How can a small protein grip a surface where oily side chains lie among charged ones and exposed backbone? This site on bacterial 6,7-dimethyl-8-ribityllumazine synthase, built mostly from helices, posed that problem to a 70-residue minibinder. All structures here were computed, and every effect on binding was a model's judgement of the interface rather than a measurement.

Target sequence: MRVIEGELDAKGLRFGVVVSRFNGFITEPLMVAAVDTLLRHGAASDDIVVVRVPGAWEIPQAAARLCERPDIDAVIALGCLMRGDTIHFDLIAGEVTKGLGALSRGRVPVAFGVLTTDGLEQSIHRAGAKHGNKGGEAAMAAIEQARVCAALRRGGEGAAATTTGGARPRGKRR

Starting binder: GLSRAELARIYVEAAREAYEERGVGPLFHPDRLAESFAQSAEYISSFEDLVEYMTAFGFSAERVRRVRDR

Co-folded model of the target and the binder:
Amino acid sequence: MRVIEGELDAKGLRFGVVVSRFNGFITEPLMVAAVDTLLRHGAASDDIVVVRVPGAWEIPQAAARLCERPDIDAVIALGCLMRGDTIHFDLIAGEVTKGLGALSRGRVPVAFGVLTTDGLEQSIHRAGAKHGNKGGEAAMAAIEQARVCAALRRGGEGAAATTTGGARPRGKRR
Amino acid sequence: GLSRAELARIYVEAAREAYEERGVGPLFHPDRLAESFAQSAEYISSFEDLVEYMTAFGFSAERVRRVRDR
């Protein structure tokens, strides 16, 4: 039995972080936690690009542009939709989830940190649980999946490694 | 209790200090912090609410109280 898993080591990885401005009371702390998690796991500040968008509707579009960049290893999508904010909640939440899901099956992983909740209290409890922040959890998933995807690509390049491992070393980065 | 203006001051100052200490200060301007807090007007009405909110997102309660006492 062969097991592949990704190390929680962001050194040498480049990240795109998309964060919606709508419900910034929730999304700003999510974004800060995500960036902090990347930095604490070894990402260089210059290797993190933060893209602010108006609302959750715009997240898949910005994420798609980031996924098209050859130098991005993972994308992190951060937003918050609360049911009371709009009568279009289900429509927007569905389109955002479907759009990000489709992107995540492409070249780079897309970590899902878009909250869909019934209100502010639920958003705080789900985003800022005592053991962590959903933004930080999405960043952790992005790191791990970037490493898993890289290991799977190396297996397709000639079976050089069959164990748990870090991603194939990236070329020199500035 | 504290006014909304006093709660906003505490939030902005405490968040700014924490973010600067964590090395993420460049991600936003103080006006963005104030704008974000204004969105909480119907949910945060007391200092206890503010502490609960901020600690849920990983801020130090000690920092929040210290900023309050300034």
């Amino acid at each position: 039995m062969r097991v592949i898993e990704g190390e929680l080591d962001a050194k040498g990885l480049r990240f795109g972080v998309v964060v919606s401005r709508f419900n910034g009371f929730i999304t700003e702390p999510l974004m800060v936690a995500a960036v902090d998690t990347l930095l604490r796991h070894g990402a260089a500040s210059d290797d993190i690009v933060v893209v602010r968008v108006p609302g959750a509707w715009e997240i898949p579009q910005a994420a798609a542009r980031l996924c098209e960049r050859p130098d991005i290893d993972a994308v992190i999508a951060l937003g918050c939709l609360m049911r009371g904010d709009t009568i279009h909640f289900d429509l927007i939440a569905g389109e955002v989830t479907k759009g990000l899901g489709a992107l995540s099956r492409g070249r780079v992983p897309v970590a899902f940190g878009v909250l869909t909740t019934d209100g502010l209290e639920q958003s705080i409890h789900r985003a800022g649980a005592k053991h962590g922040n959903k933004g930080g959890e999405a960043a952790m998933a992005a790191i791990e999946q970037a490493r898993v995807c890289a290991a799977l690509r190396r297996g397709g390049e000639g079976a050089a490694a069959t164990t748990t491992g870090g991603a194939r070393p990236r070329g020199k980065r500035r | 209790g504290l006014s909304r203006a006093e709660l906003a001051r505490i939030y902005v100052e405490a968040a700014r200090e924490a973010y600067e200490e964590r090395g993420v200060g460049p991600l936003f301007h103080p006006d963005r912090l104030a704008e974000s807090f204004a969105q909480s007007a119907e949910y945060i009405s007391s200092f206890e609410d503010l502490v609960e909110y901020m600690t849920a997102f990983g801020f130090s309660a000690e920092r929040v109280r210290r900023v309050r006492d300034r």

At the start, the binder's first helix set Y19 against target V32 and paired R22 with target D36. In the following loop, binder L27 lay on target M31, V35 and V50. Binder F37, S40, I44 and Y53 gathered around target F25.

## Variant 1: V24→F/L27→E/S36→K

Predicted affinity decreased sharply with V24→F/L27→E/S36→K, and the starting design stayed the running best. The model could not place this variant reliably, so only the old contacts offered clues. Binder V24 had grazed target V32, V35 and L39, while S36 in helix 2 had rested on target G24. Putting a carboxylate on the nonpolar patch under binder L27 was plausibly costly, but the three edits could not be separated.

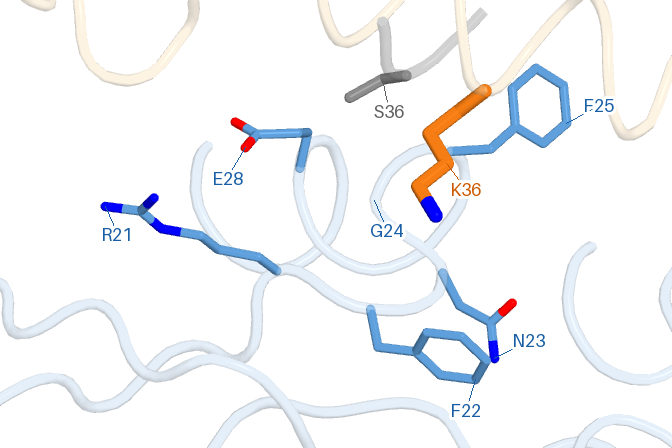
Binder S36→K near target R21, F22, N23, G24, F25 and E28, with the old side chain gray, the new one orange and target residues blue. Only one of the repeated predictions is pictured each time, with dashes for its possible hydrogen bonds; the description keeps to bonds found in a majority of the models.

## Variant 2: A15→Q

With A15→Q in helix 1, predicted affinity increased, and this variant became the running best. Neither side chain touched the target steadily. Elsewhere, binder Y11 reached target F25, binder L33 met target E28, and binder Y43 met target I124, although the salt bridge to target D36 was lost. The benefit was presumably indirect.

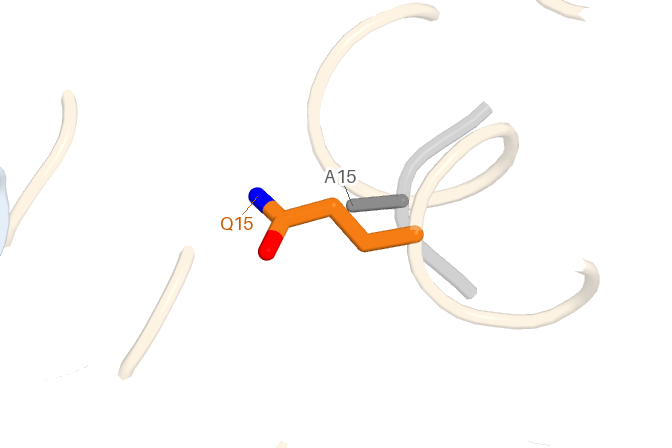
Binder A15→Q, with no target residue close enough to draw.

## Variant 3: Q39→F/S40→A/Y53→F

By the model, Q39→F/S40→A/Y53→F was far less likely to bind, and it was dropped. Binder Q39 had hydrogen-bonded to target N23 and the backbone of G24 and F25, and binder Y53 had also bonded to that F25 backbone. All three replacements still touched target F25, and binder F39 reached target F22, but those hydrogen bonds were gone. Depriving the target's backbone of polar partners may have outweighed the added nonpolar surface.

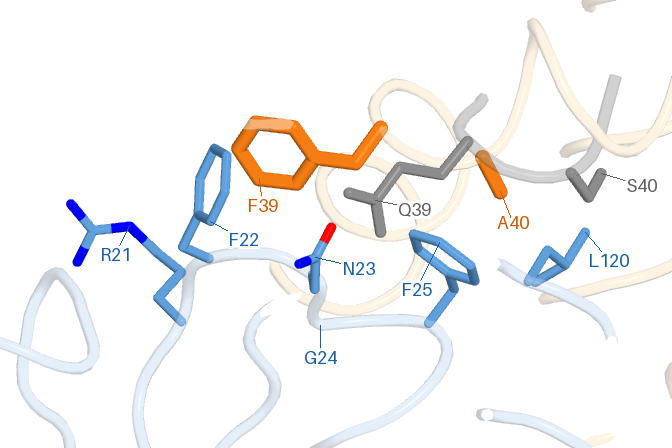
Binder Q39→F/S40→A beside target R21, F22, N23, G24, F25 and L120.

## Variant 4: V24→L/Q39→E/A56→L

The combination V24→L/Q39→E/A56→L increased predicted affinity and joined Q15 in the running best. In the loop, binder L24 covered target V32 as well as V35. Binder E39 lost the hydrogen bond to target N23 but kept those to the backbone of G24 and F25, as a carboxylate can by accepting from backbone amides. In helix 3, where alanine had only brushed the target, binder L56 formed a hydrogen bond from its backbone to that of target A129. No single edit could be credited.

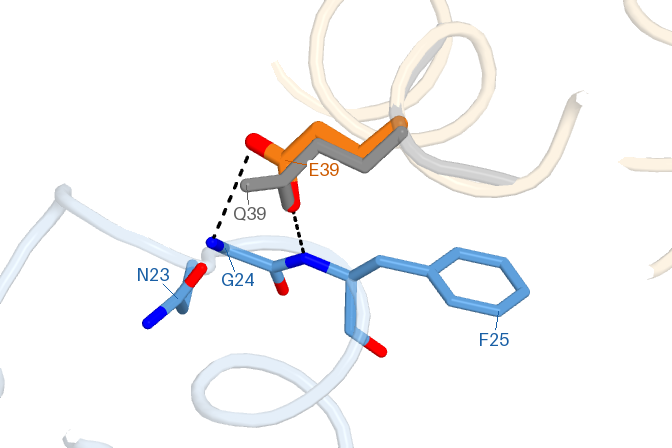
Binder Q39→E with target N23, G24 and F25.

## Variant 5: L27→D/L33→N/S36→F

A large decrease in predicted affinity followed L27→D/L33→N/S36→F, so none was kept. No dependable bound arrangement emerged. Previously, binder L27 had covered target M31, V35 and V50, binder L33 had leaned on target E28, and binder S36 had touched target G24 and F25. Both variants with an acid at binder position 27 had now lost a definite placement, which suggested a need for a nonpolar residue there without isolating it.

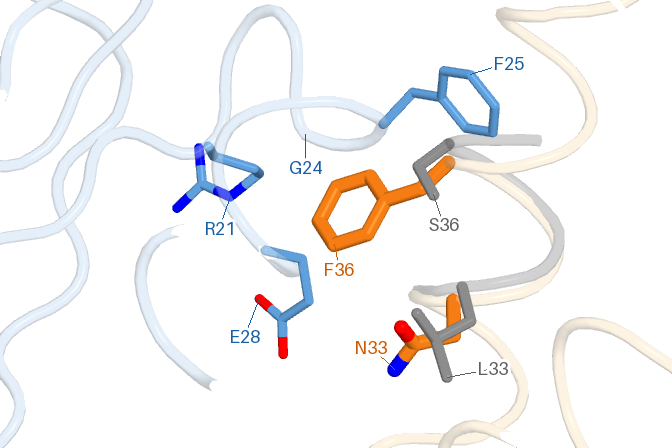
Binder L33→N/S36→F near target R21, G24, F25 and E28.

## Variant 6: S40→G

S40→G in helix 2 made the design less likely to bind, by the model, and serine stayed. Serine had rested against target F25, whereas glycine only skimmed target F25 and L120. Binder F37 and E39 also lost their packing against that ring. Glycine has no side chain and favors helices poorly, so it may have both left a gap and loosened this segment.

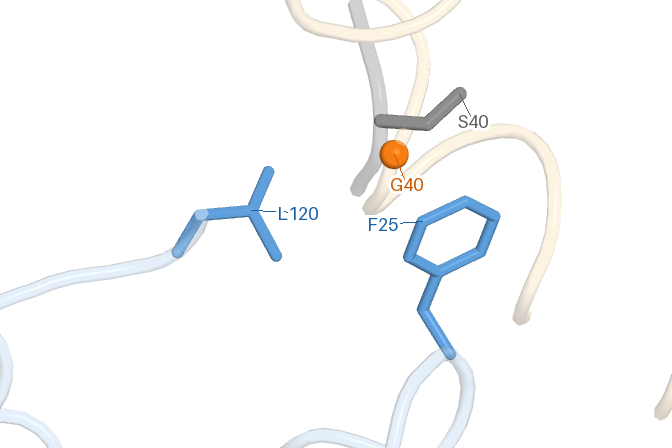
Binder S40→G beside target F25 and L120.

## Variant 7: F37→Y

Predicted affinity decreased with F37→Y, which was set aside. The phenylalanine in helix 2 had lain against target F25, but tyrosine scarcely reached it. Nearby, binder E39 lost its contact with target N23 and its hydrogen bond to the backbone of target G24. The added hydroxyl probably fitted poorly in this nonpolar cluster.

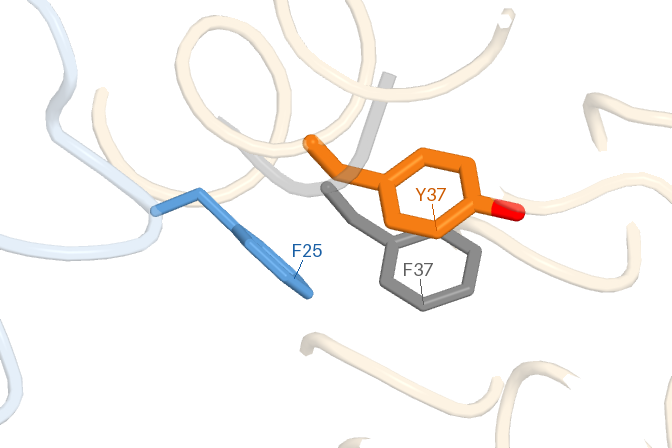
Binder F37→Y next to target F25.

## Variant 8: L24→F

The loop edit L24→F lowered predicted affinity, leaving leucine in the running best. Phenylalanine retained the contacts with target V32 and V35 and extended to target D36 and L39. These contacts did not explain the decrease, though a rigid ring beside an aspartate might have hindered its hydration. Touching more of the target was not enough.

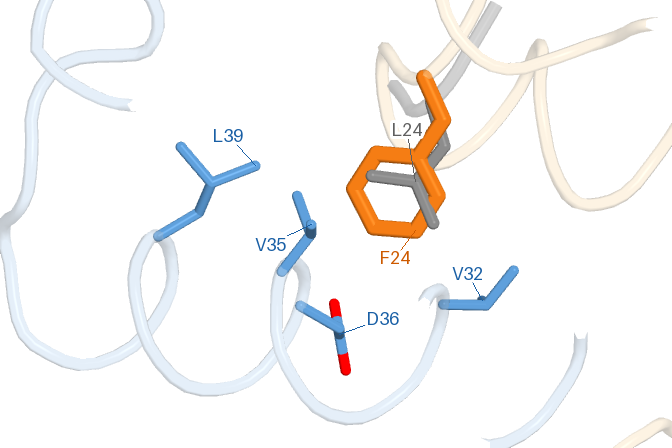
Binder L24→F with target V32, V35, D36 and L39.

## Variant 9: L33→F

With L33→F in helix 2, the model judged binding much less likely, and the edit was discarded. Both side chains lay against target E28. Binder Y19 gained contact with target M31, but binder E39 lost its packing and backbone hydrogen bond at target F25. The larger ring may have disturbed how the rest of helix 2 sat.

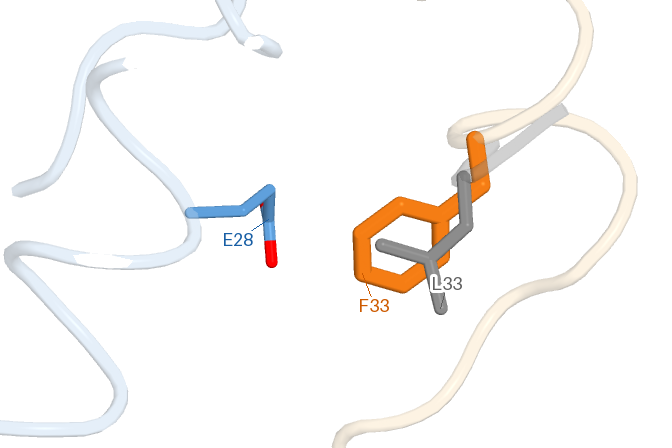
Binder L33→F next to target E28.

## Variant 10: S40→W

S40→W caused a steep decrease in predicted affinity and was not carried forward. Tryptophan reached beyond target F25 to N23, M82 and L120. Meanwhile binder F37 left target F25, and binder E39 lost its contact with target N23 and its bond to the F25 backbone. The indole apparently made room for itself at its neighbors' expense.

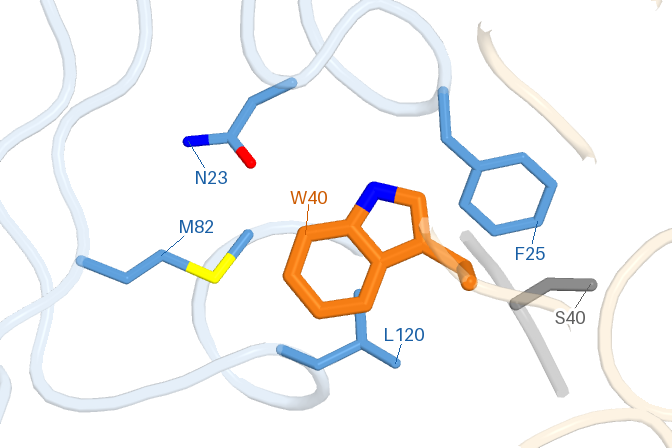
Binder S40→W among target N23, F25, M82 and L120.

## Variant 11: S40→A

The S40→A variant was less likely to bind, by the model, so serine remained. Alanine still touched target F25, yet binder F37 and E39 lost their packing there, as they had with glycine. Because alanine favors helices, helix stability alone could not account for the pattern. With glycine, alanine and tryptophan all faring worse, the position seemed to suit a small side chain bearing a hydroxyl, although serine showed no hydrogen bond to the target.

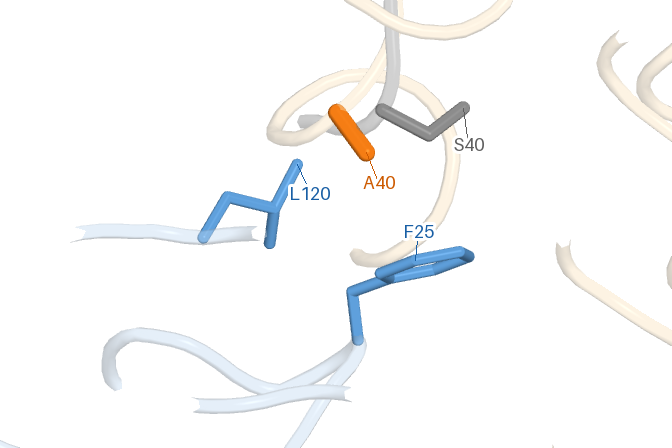
Binder S40→A beside target F25 and L120.

## Variant 12: S36→L

Predicted affinity increased with S36→L in helix 2, which entered the running best. Serine had touched target G24 and F25, whereas leucine spanned target G24 and E28. Binder R32 gained a salt bridge to target E28 and no longer sat near the like charge of target R21. Binder Y43 and Y53 gained packing and a backbone hydrogen bond, respectively, at target F25.

Leucine plausibly filled the space over the target's glycine and helped these neighbors settle. That seemed to outweigh the loss of binder Y11's contact with target F25 and of binder L27's backbone bond to target R52.

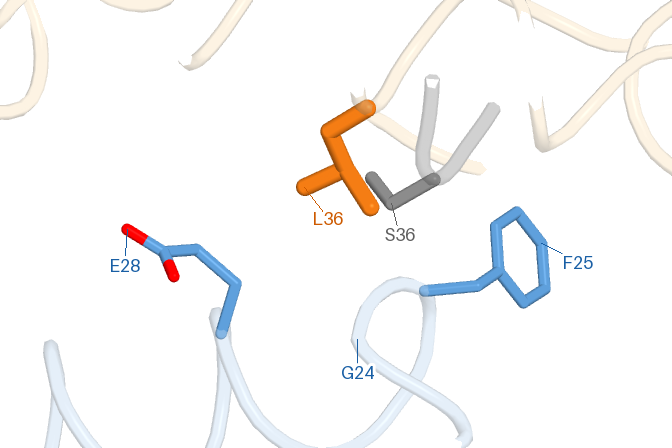
Binder S36→L with target G24, F25 and E28.

## Variant 13: Y19→L/H29→D/S40→G

Together, Y19→L/H29→D/S40→G decreased predicted affinity, and the running best stood. Binder L19 kept tyrosine's contact with target V32 but could not make its hydrogen bond to target E28. Binder loop position 29 had no lasting contact in either form, and G40 only grazed target F25. The whole binder shifted, gaining hydrogen bonds through E39 while its L27 left target V50, so the cost could not be assigned to one edit.

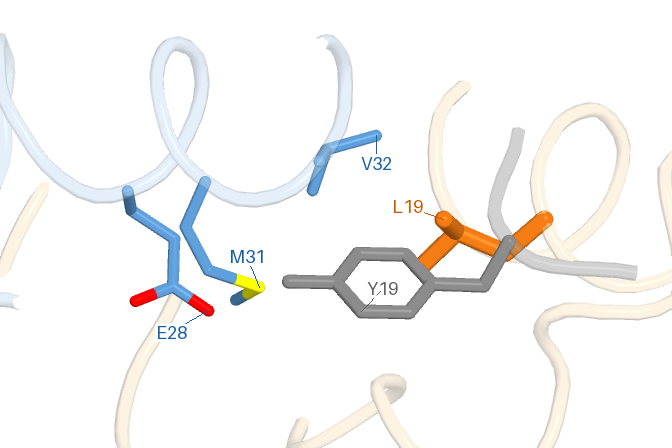
Binder Y19→L near target E28, M31 and V32.

## Variant 14: Q15→I/P26→D/S40→G

The model found Q15→I/P26→D/S40→G less likely to bind, and all three edits were dropped. Binder position 15 stayed clear of the target, D26 lost proline's faint touch on target S45, and G40 again largely withdrew from target F25. The binder moved, losing the bond between its Y19 and target E28. S40→G had been unfavorable alone and may have contributed here.

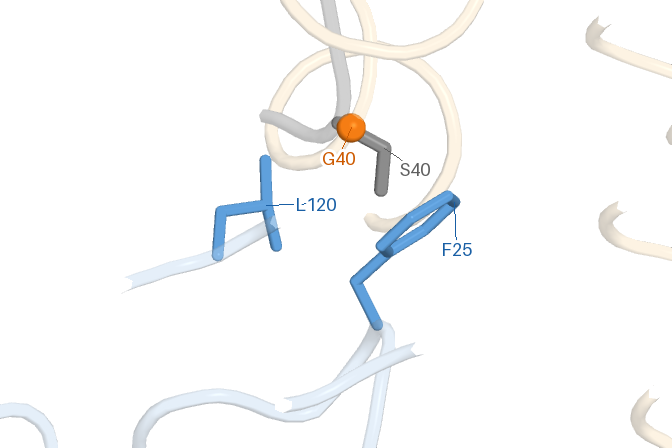
Binder S40→G beside target F25 and L120, with the old binder laid onto the new pose.

## Variant 15: L2→V/Y11→M/E21→A

After L2→V/Y11→M/E21→A, predicted affinity decreased, and the running best was unchanged. These binder positions, near the amino terminus and in helix 1, had no persistent target contact before or after. Elsewhere, packing was lost between binder R22 and target D36 and between binder L24 and target V32. An indirect effect through helix 1 was possible, but the contacts identified no cause.

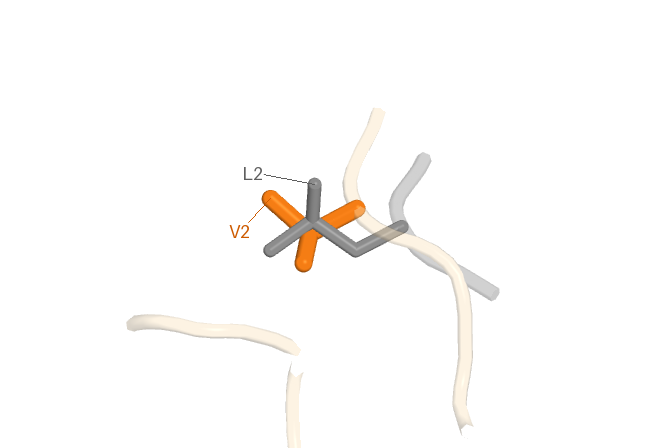
Binder L2→V, with no target residue near enough to show.

## Variant 16: E42→D

E42→D in helix 2 left the design less likely to bind, by the model, and glutamate was retained. Neither acid engaged the target steadily, and no contact change explained the result. Aspartate's weaker preference for helices offered one possible reason.

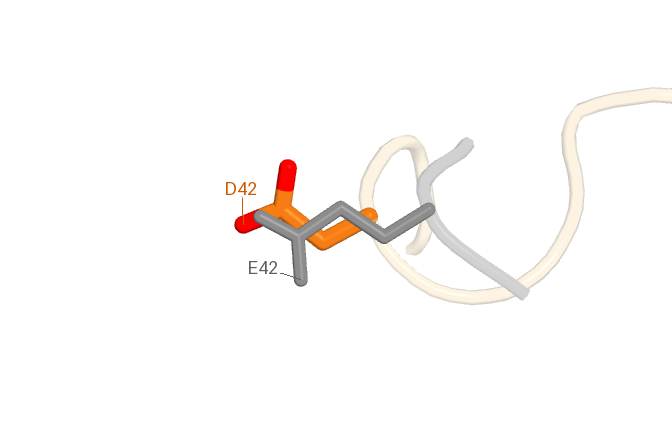
Binder E42→D, with no target residue within drawing range.

## Variant 17: Y19→L

On its own, Y19→L decreased predicted affinity greatly and was rejected. Leucine preserved the contact from helix 1 to target V32 but gave up the hydrogen bond to target E28. Binder L24 also left target V32, and binder L27 left target V50. Tyrosine probably suited this spot by offering both a ring for the valine and a hydroxyl for the carboxylate. The decrease had been smaller in variant 13, where the same edit came with others and a shifted binder, so its cost appeared to depend on context.

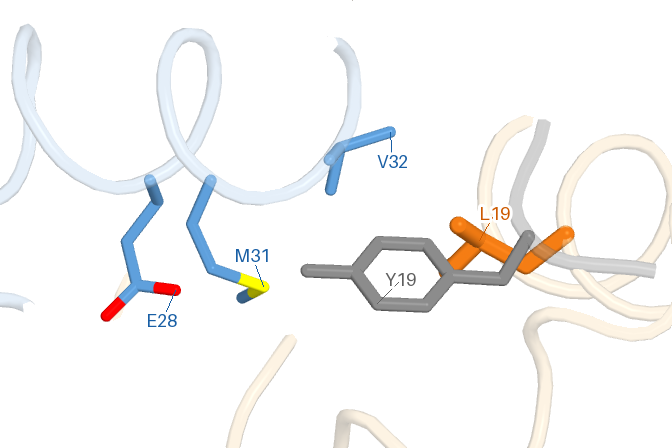
Binder Y19→L with target E28, M31 and V32.

## Variant 18: A41→R

Predicted affinity decreased with A41→R in helix 2, and alanine was kept. Neither residue held a steady contact with the target. However, binder Y43 came away from target F25 and L120, and binder R22 approached the like charge of target R40. The long, charged side chain may have altered the binder's seating indirectly.

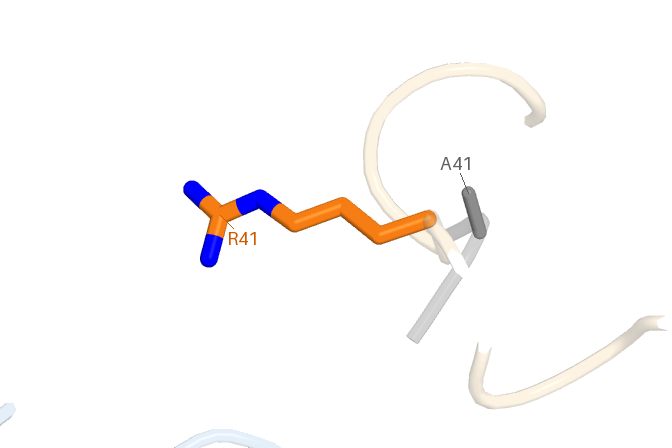
Binder A41→R, with the old binder laid onto the new pose and no target residue close enough to draw.

## The final design and what the predictions favored

The overall best was variant 12, carrying A15→Q/V24→L/S36→L/Q39→E/A56→L. By the model, it was far more likely to bind than the starting design, and its interface was predicted with confidence.

Final binder: GLSRAELARIYVEAQREAYEERGLGPLFHPDRLAELFAESAEYISSFEDLVEYMTLFGFSAERVRRVRDR

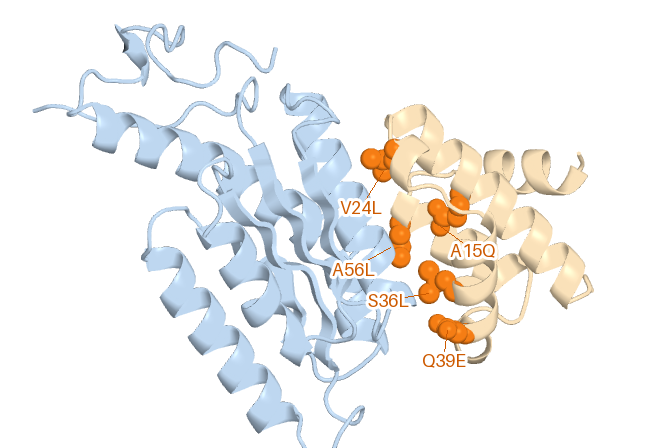
The whole final complex, with the target pale blue, the binder pale orange and side chains that differ from the start as orange spheres.

The predictions favored nonpolar cover over two areas of the target. Binder L24 and L27 lay across the patch formed by target M31, V32, V35 and V50, with binder L56 and F57 nearby on target P29. Target F25 was surrounded by binder S40, Y43, I44 and Y53, while leucine at binder position 36 covered the adjacent target G24.

They also favored polar partners beside that packing. Binder Y19 and R32 both engaged target E28, binder R22 paired with target D36, and the backbone of target F25 had a hydrogen bond from binder Y53. Single edits gave the clearest support to tyrosine at binder position 19, leucine at 33 and 36, phenylalanine at 37 and serine at 40. Glutamine at 15 helped without any steady contact, whereas the benefits of binder L24, E39 and L56 over the starting residues were seen only together.

The model disfavored phenylalanine at binder positions 24 and 33, leucine at 19, tyrosine at 37 and every replacement tried at 40. Acids at 27 and the loss of hydrogen-bonding groups at 39 and 53 also looked risky, though only from combined edits. Even positions off the interface, such as 41 and 42, could not be changed freely. Overall, the predictions favored side chains that fitted their space and preserved their neighbors' contacts over those that simply reached more of the target.